# Side-chain requirements for a minibinder against a STAS domain

The binding site on this STAS domain-containing protein from Enterobacterales posed a mixed chemical problem. Its helices exposed aliphatic and aromatic side chains, with charged and polar groups close beside them. A binder had to cover the nonpolar surface while leaving those groups access to water or to hydrogen-bonding partners.

Target sequence: MAANVLQWRSEEDTLKLIGILDRDSLMSFWDDRHTLLEGKKRLDLSGLERVDSAGLAMLVHVQNTDATGASQIVITGVSERLRTLIALYNLNDILLTDSVLLAS

Starting minibinder, 91 residues: PSPAERRRALQRARKEELVRNLPTIFMLMVSMKSRRGKRIWARFLRSLNEQAAFSDEAMRELERFFSAYLNSDDPGEVKRAFERFYRVMQQ

Modelled complex:
Amino acid sequence: MAANVLQWRSEEDTLKLIGILDRDSLMSFWDDRHTLLEGKKRLDLSGLERVDSAGLAMLVHVQNTDATGASQIVITGVSERLRTLIALYNLNDILLTDSVLLAS
Amino acid sequence: PSPAERRRALQRARKEELVRNLPTIFMLMVSMKSRRGKRIWARFLRSLNEQAAFSDEAMRELERFFSAYLNSDDPGEVKRAFERFYRVMQQ
């Protein structure tokens, strides 16, 4: 059972996060983040059960890759609960940016 | 409970969570290399204030921390500004 830890699966250009994303659970991901995110185009959050403010802060950091600027990872699979939390902290345009929405 | 009591309880819970998380959030902030990312961090922390209703003293220290974080080349100045903000938030 992974309910109280963070796990991840790498599937081609997608990295899926599963379980809990909080100040304690994020540390193993953070320690290995450069390796885990290498070559990834998508970060799938559909497996997350809980995200706290430290978890959100980590997602903000991941969305703002270094000035190489080659690509930003696209966040997918955002639950309704997580969408509510993202809106609460005014992070929609940082974490949920959609080029179609920006064009309209 | 009344709507006002629920709102205040949520604000207290958000502040408590934030205080627990501030050292980790600071660790994430000092890892940010780009200027665009640093400005996004300032916006994020400002959003937390809106949700947790920081005291006037906490707001003053937050703005000093922002100034140091965005503008100072001295890591010690940035750390001291964070520590002052963190100390006030723990009160």
């Amino acid at each position: 059972m992974a309910a109280n830890v963070l796990q991840w699966r790498s599937e081609e250009d997608t990295l899926k996060l599963i379980g809990i994303l909080d100040r304690d659970s994020l540390m193993s991901f953070w320690d290995d983040r450069h390796t885990l995110l290498e070559g990834k185009k998508r970060l799938d959050l559909s497996g997350l059960e809980r995200v706290d403010s430290a978890g959100l802060a980590m997602l903000v950091h991941v969305q703002n890759t270094d000035a190489t600027g080659a690509s930003q990872i696209v966040i997918t699979g955002v639950s309704e609960r997580l969408r509510t939390l993202i809106a609460l902290y005014n992070l929609n345009d940082i974490l949920l940016t959609d080029s179609v929405l920006l064009a309209s | 409970p009344s709507p006002a009591e629920r709102r205040r309880a949520l604000q207290r819970a958000r502040k408590e969570e934030l205080v627990r998380n501030l050292p980790t959030i600071f660790m994430l902030m000092v890892s940010m290399k780009s200027r665009r990312g640093k400005r996004i961090w300032a916006r994020f922390l400002r959003s937390l204030n809106e949700q947790a209703a920081f005291s006037d003293e906490a707001m003053r220290e937050l703005e000093r921390f922002f100034s140091a974080y965005l503008n100072s080349d001295d890591p010690g100045e940035v750390k001291r500004a964070f520590e002052r903000f963190y100390r006030v938030m723990q009160q």

All structures and binding outcomes here were computed, and none was measured experimentally. Each variant was made from the baseline, meaning the best design up to that point, and compared with it.

## The connecting loop and second helix

Asparagine in place of binder Lys33 was evaluated, and this variant was predicted to bind about as strongly as the baseline. Neither side chain made lasting contact with the target from this loop position, which probably explains why the charge mattered little. The starting design remained the baseline.

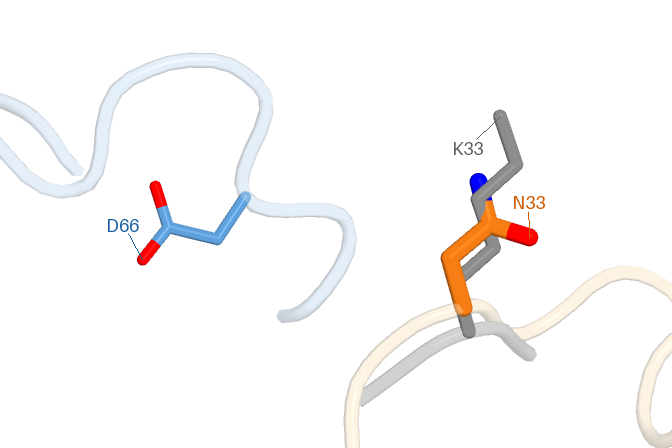
Asparagine (orange) in place of binder Lys33 (gray), with target Asp66 (blue). These views use one predicted model apiece and draw its polar contacts as dashes; a bond that most other predictions lack is treated as absent in the text.

With asparagine in place of binder Ser47, the design was expected to bind about as tightly. Serine, in the second helix, had rested against target Tyr89 and hydrogen-bonded to its backbone. Asparagine made equivalent contacts with target Asn90, apparently an even exchange of polar partners, and serine was retained.

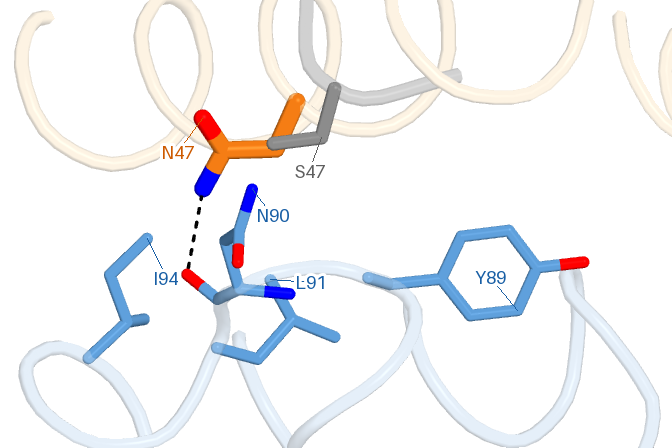
Asparagine in place of binder Ser47, with target Tyr89, Asn90, Leu91 and Ile94.

With arginine in place of binder Phe44, predicted binding weakened sharply. The phenyl ring had lain against target Ala57, Tyr89 and Leu91, whereas arginine turned to target Asp93 and Ile94, hydrogen-bonding to the Asp93 backbone. Binder Arg43 also lost its salt bridge to that aspartate. The new polar contact probably could not repay the loss of hydrophobic packing, and the mutation was dropped.

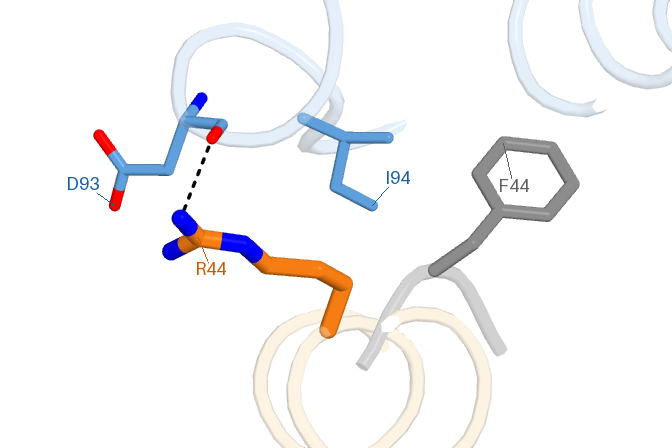
Arginine in place of binder Phe44, with target Asp93 and Ile94 and the earlier binder superposed on the new pose.

The variant with tryptophan in place of binder Arg14 seemed, by prediction, to bind about as strongly as the baseline. At this first-helix position, arginine had only grazed target Leu88, and tryptophan only grazed target Tyr89. The large ring apparently added hydrophobic surface without fitting it closely to the target, so the baseline stood.

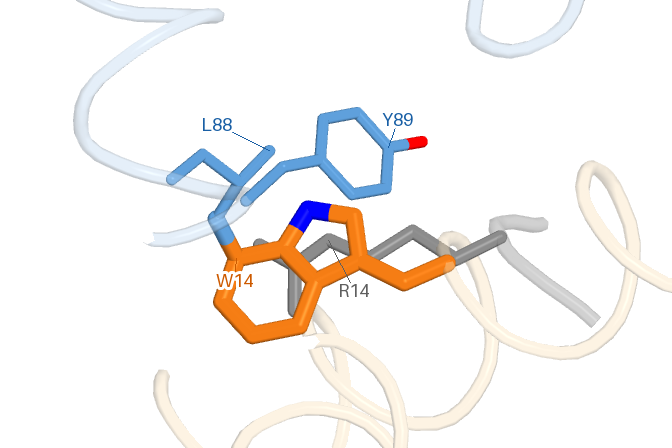
Tryptophan in place of binder Arg14, with target Leu88 and Tyr89.

## Along the first helix

Lysine in place of binder Ile25 gave a design predicted to bind far more weakly than the baseline. Isoleucine had made only glancing contact with target Ser53, Ala54 and Ala57. The variant could not be placed reliably on the target, so its contacts offered no explanation, although a long, charged side chain may have been hard to accommodate there. Isoleucine was kept.

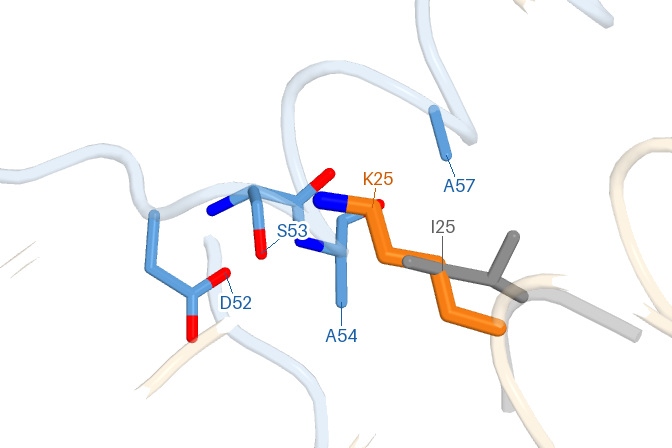
Lysine in place of binder Ile25, superposed on the baseline pose, with target Asp52, Ser53, Ala54 and Ala57.

With histidine in place of binder Asn21, the design was expected to bind less tightly. Like asparagine, histidine touched target Arg23 and Ala54 and hydrogen-bonded to target Asp52 and Ser53. However, the ring also pressed against Asp52, and binder Glu17 lost its hydrogen bonds to target Ser53. The bulkier residue may have disturbed the surrounding polar network, and it was not adopted.

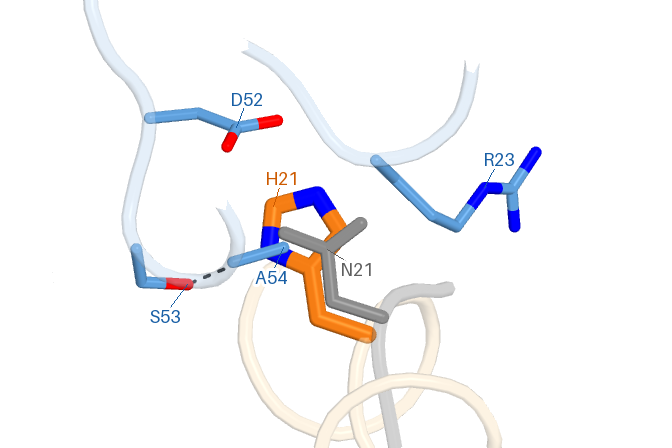
Histidine in place of binder Asn21, with target Arg23, Asp52, Ser53 and Ala54.

With tyrosine in place of binder Glu17, computed binding fell steeply. Glutamate had sat near the like charge of target Asp52, but it had also hydrogen-bonded to the side chain and backbone of target Ser53. No dependable arrangement emerged for the variant complex, leaving the cause uncertain. Losing those bonds or adding bulk may have outweighed any relief of repulsion, and glutamate stayed.

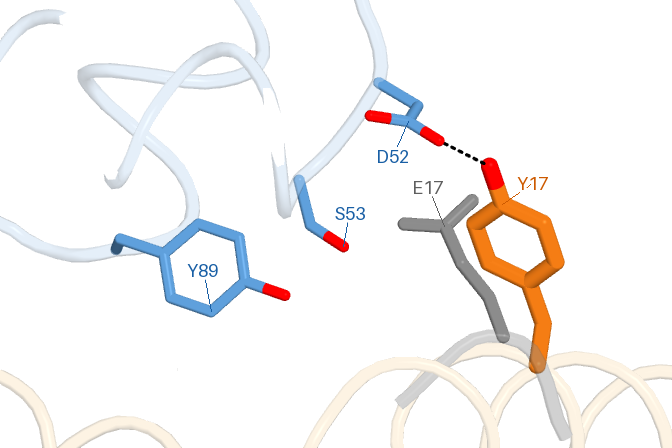
Tyrosine in place of binder Glu17, with target Asp52, Ser53 and Tyr89.

The variant with isoleucine in place of binder Arg14 appeared in the predictions to bind more strongly than the baseline. Where arginine had merely brushed target Leu88, isoleucine nestled against both Leu88 and Tyr89. Binder Leu10 also reached target Leu88, and binder Phe44 exchanged target Tyr89 for Val60, although the salt bridge from binder Arg43 to target Asp93 was lost. Since tryptophan had not helped here, the benefit probably came from compact shape as well as hydrophobicity. This variant became the baseline.

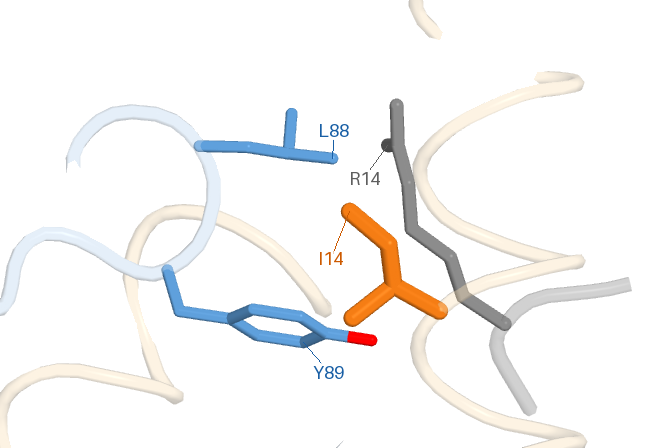
Isoleucine in place of binder Arg14, with target Leu88 and Tyr89.

## The second helix opposite target Ala57

Glutamine in place of binder Trp41 was evaluated, and the design was predicted to bind far more weakly than the new baseline. The indole had covered target Ala57 and His61 and hydrogen-bonded to the histidine, whereas glutamine found no stable partner. A polar amide was probably a poor cover for this patch, and the mutation was discarded.

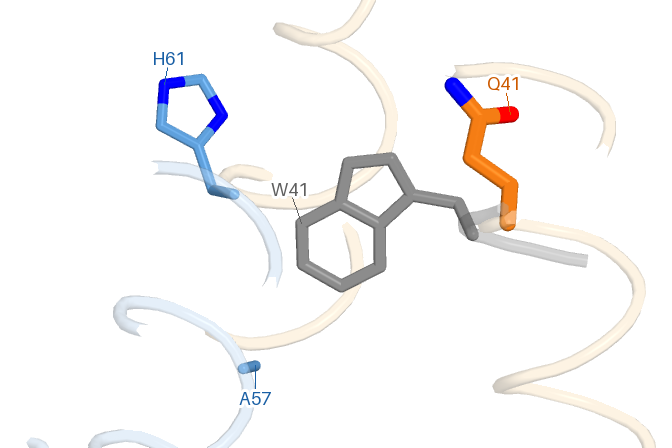
Glutamine in place of binder Trp41, with target Ala57 and His61.

With methionine in place of binder Phe44, the design was expected to bind less tightly. Both side chains met target Ala57, Val60 and Leu91, so the partners alone did not explain the difference. A rigid ring may have filled the space better than a flexible thioether. Methionine cost less than arginine had, consistent with a nonpolar site, but phenylalanine was retained.

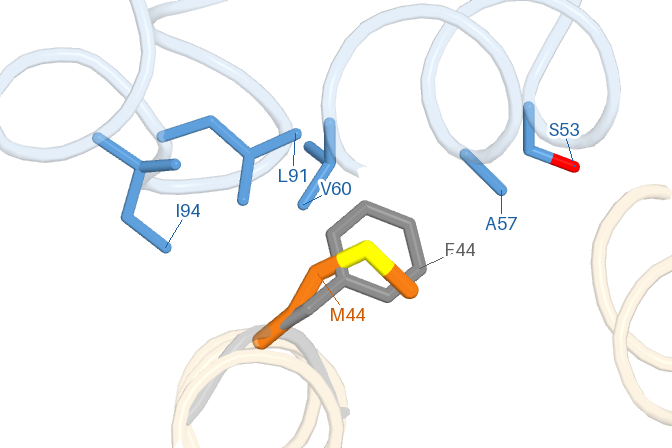
Methionine in place of binder Phe44, with target Ser53, Ala57, Val60, Leu91 and Ile94.

## Positions facing target Arg23, Asn64 and Leu88

With glutamate in place of binder Arg20, predicted binding held steady. The original residue had hydrogen-bonded through its backbone to target Arg23. Glutamate formed a salt bridge with that arginine instead, and binder Asn21 gained a hydrogen bond to it. The cost of desolvating the charges may have offset their attraction, and the baseline was unchanged.

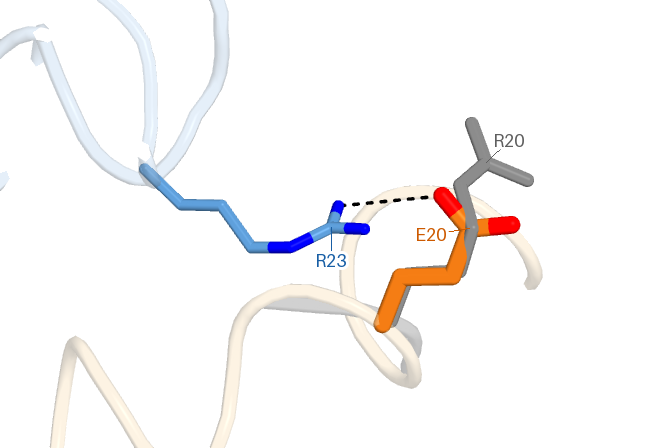
Glutamate in place of binder Arg20, with target Arg23.

The variant with glutamine in place of binder Arg20 seemed to match the baseline in computed affinity. Glutamine only skimmed target Arg23 and lacked the backbone hydrogen bond, while binder Asn21 again bonded to that arginine. Positive, negative and neutral residues had now fared alike, suggesting that charge mattered little here. Arginine was left in place.

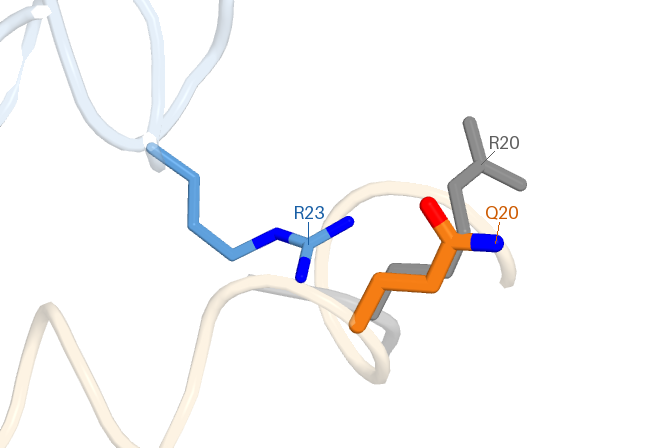
Glutamine in place of binder Arg20, with target Arg23.

Threonine in place of binder Ile40 yielded a design predicted to bind about as strongly as the baseline. Both β-branched residues leaned on target Asn64 from the second helix. This polar partner apparently did not need the extra hydrocarbon of isoleucine, though the mutation was not carried forward.

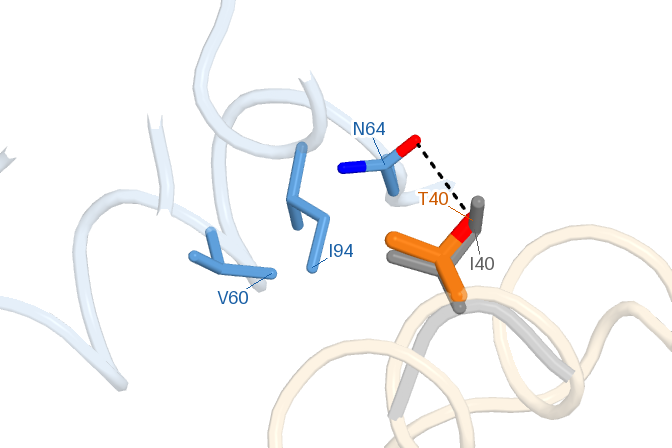
Threonine in place of binder Ile40, with target Val60, Asn64 and Ile94.

With lysine in place of binder Leu10, the design was expected to bind about as tightly. Lysine preserved the contact between this first-helix position and target Leu88, plausibly using its methylene groups while its charged tip stayed in water. The baseline kept leucine.

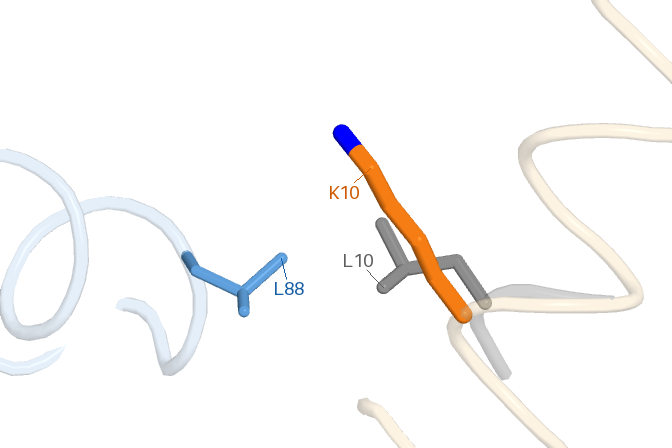
Lysine in place of binder Leu10, with target Leu88.

## The surface around target Trp30, Asp52 and His61

With tryptophan in place of binder Leu28, modelled binding weakened greatly. Leucine, in the first helix, had fitted against target Trp30, Ala57 and Met58, with its backbone hydrogen-bonded to target His61. Tryptophan additionally reached target Leu26 and Ala54, but the hydrogen bond disappeared and binder Thr24 lost contact with target Leu26. The indole probably overfilled a space suited to leucine, and it was rejected.

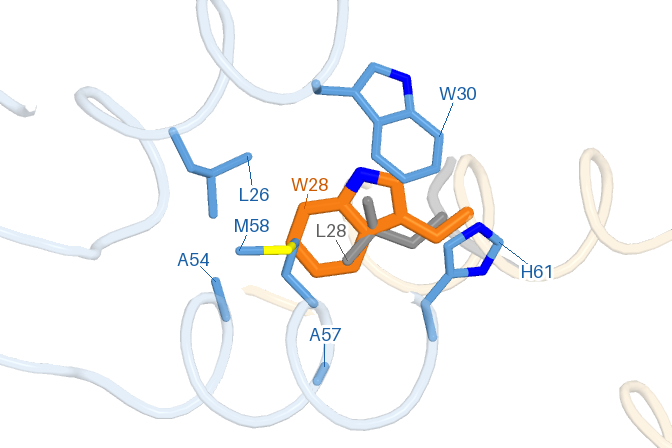
Tryptophan in place of binder Leu28, with target Leu26, Trp30, Ala54, Ala57, Met58 and His61.

The variant with leucine in place of binder Asn21 appeared, as modelled, to bind far less strongly than the baseline. Leucine stayed against target Arg23, Asp52, Ser53 and Ala54 but could not reproduce the amide's hydrogen bonds, and probably shielded polar groups without satisfying them. Together with the histidine result, this suggested a need for both polarity and small size. Asparagine was kept.

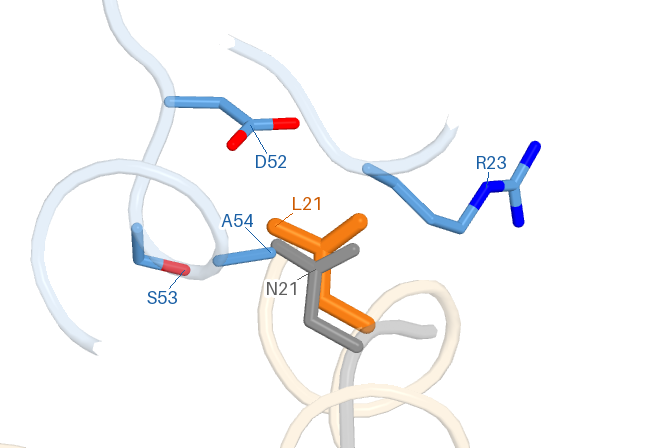
Leucine in place of binder Asn21, with target Arg23, Asp52, Ser53 and Ala54.

Lysine in place of binder Arg20 was evaluated, and its predicted binding was about level with the baseline. The positive charge and the backbone hydrogen bond to target Arg23 both persisted. This fitted the earlier inference that the side chain contributed little, and the baseline did not change.

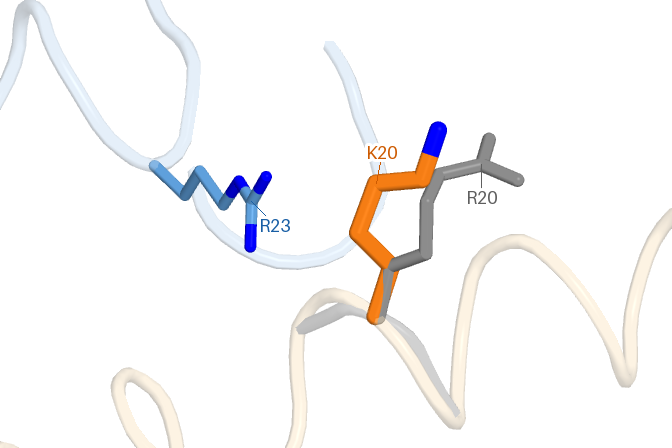
Lysine in place of binder Arg20, with target Arg23.

With methionine in place of binder Trp41, the design was expected to bind more tightly. Methionine lay against target Val60 and His61, giving up the indole's contact with target Ala57 and its hydrogen bond to the histidine. Binder Ser31 and Met32 also lost contact with target Trp30 and Thr65, respectively, so the contacts did not fully explain the gain. Given the glutamine result, the position probably needed nonpolar packing, which a flexible side chain may have supplied with less crowding. This variant became the baseline.

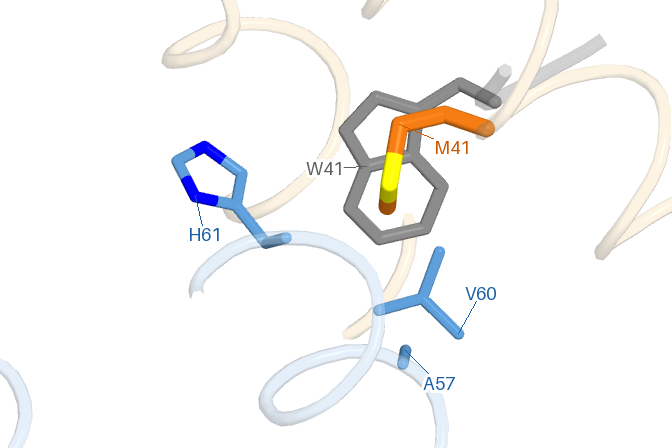
Methionine in place of binder Trp41, with target Ala57, Val60 and His61.

## The interface as a whole

The best design overall carried isoleucine in place of binder Arg14 and methionine in place of binder Trp41. It was predicted to bind far more strongly than the starting design, and its interface was modelled with confidence.

Final sequence: PSPAERRRALQRAIKEELVRNLPTIFMLMVSMKSRRGKRIMARFLRSLNEQAAFSDEAMRELERFFSAYLNSDDPGEVKRAFERFYRVMQQ

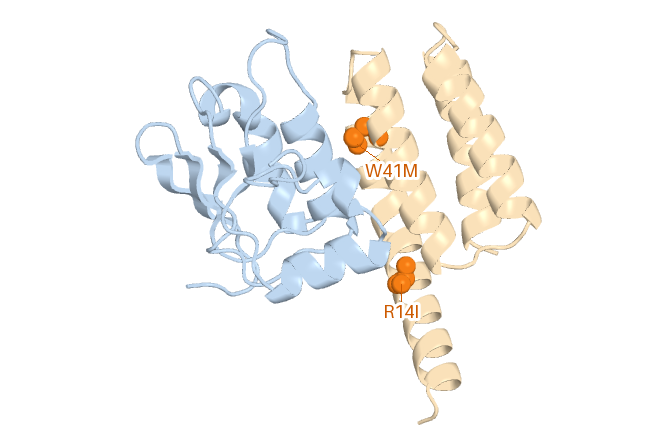
The final complex, with the target in pale blue, the binder in pale orange and the mutated Ile14 and Met41 side chains as orange spheres.

The predictions favored nonpolar side chains matched in shape to each patch. On the binder, these were a compact, branched Ile14 against target Leu88 and Tyr89; a medium-sized Leu28 against target Trp30, Ala57 and Met58; a flexible Met41 against target Val60 and His61; and an aromatic Phe44 among target Leu56, Ala57, Val60 and Leu91. They also favored keeping binder Ile25 beside target Ala57, and the hydrogen-bonding binder residues Glu17 and Asn21 at target Asp52 and Ser53.

Binder positions 10, 20, 33, 40 and 47 tolerated the substitutions tried, and even a new salt bridge from position 20 brought no computed gain. The changes to avoid, by these predictions, were a positive charge at binder position 25 or 44, loss of the ring at 44, a polar amide at 41, a bulky ring at 17, 21 or 28, and a purely nonpolar side chain at 21.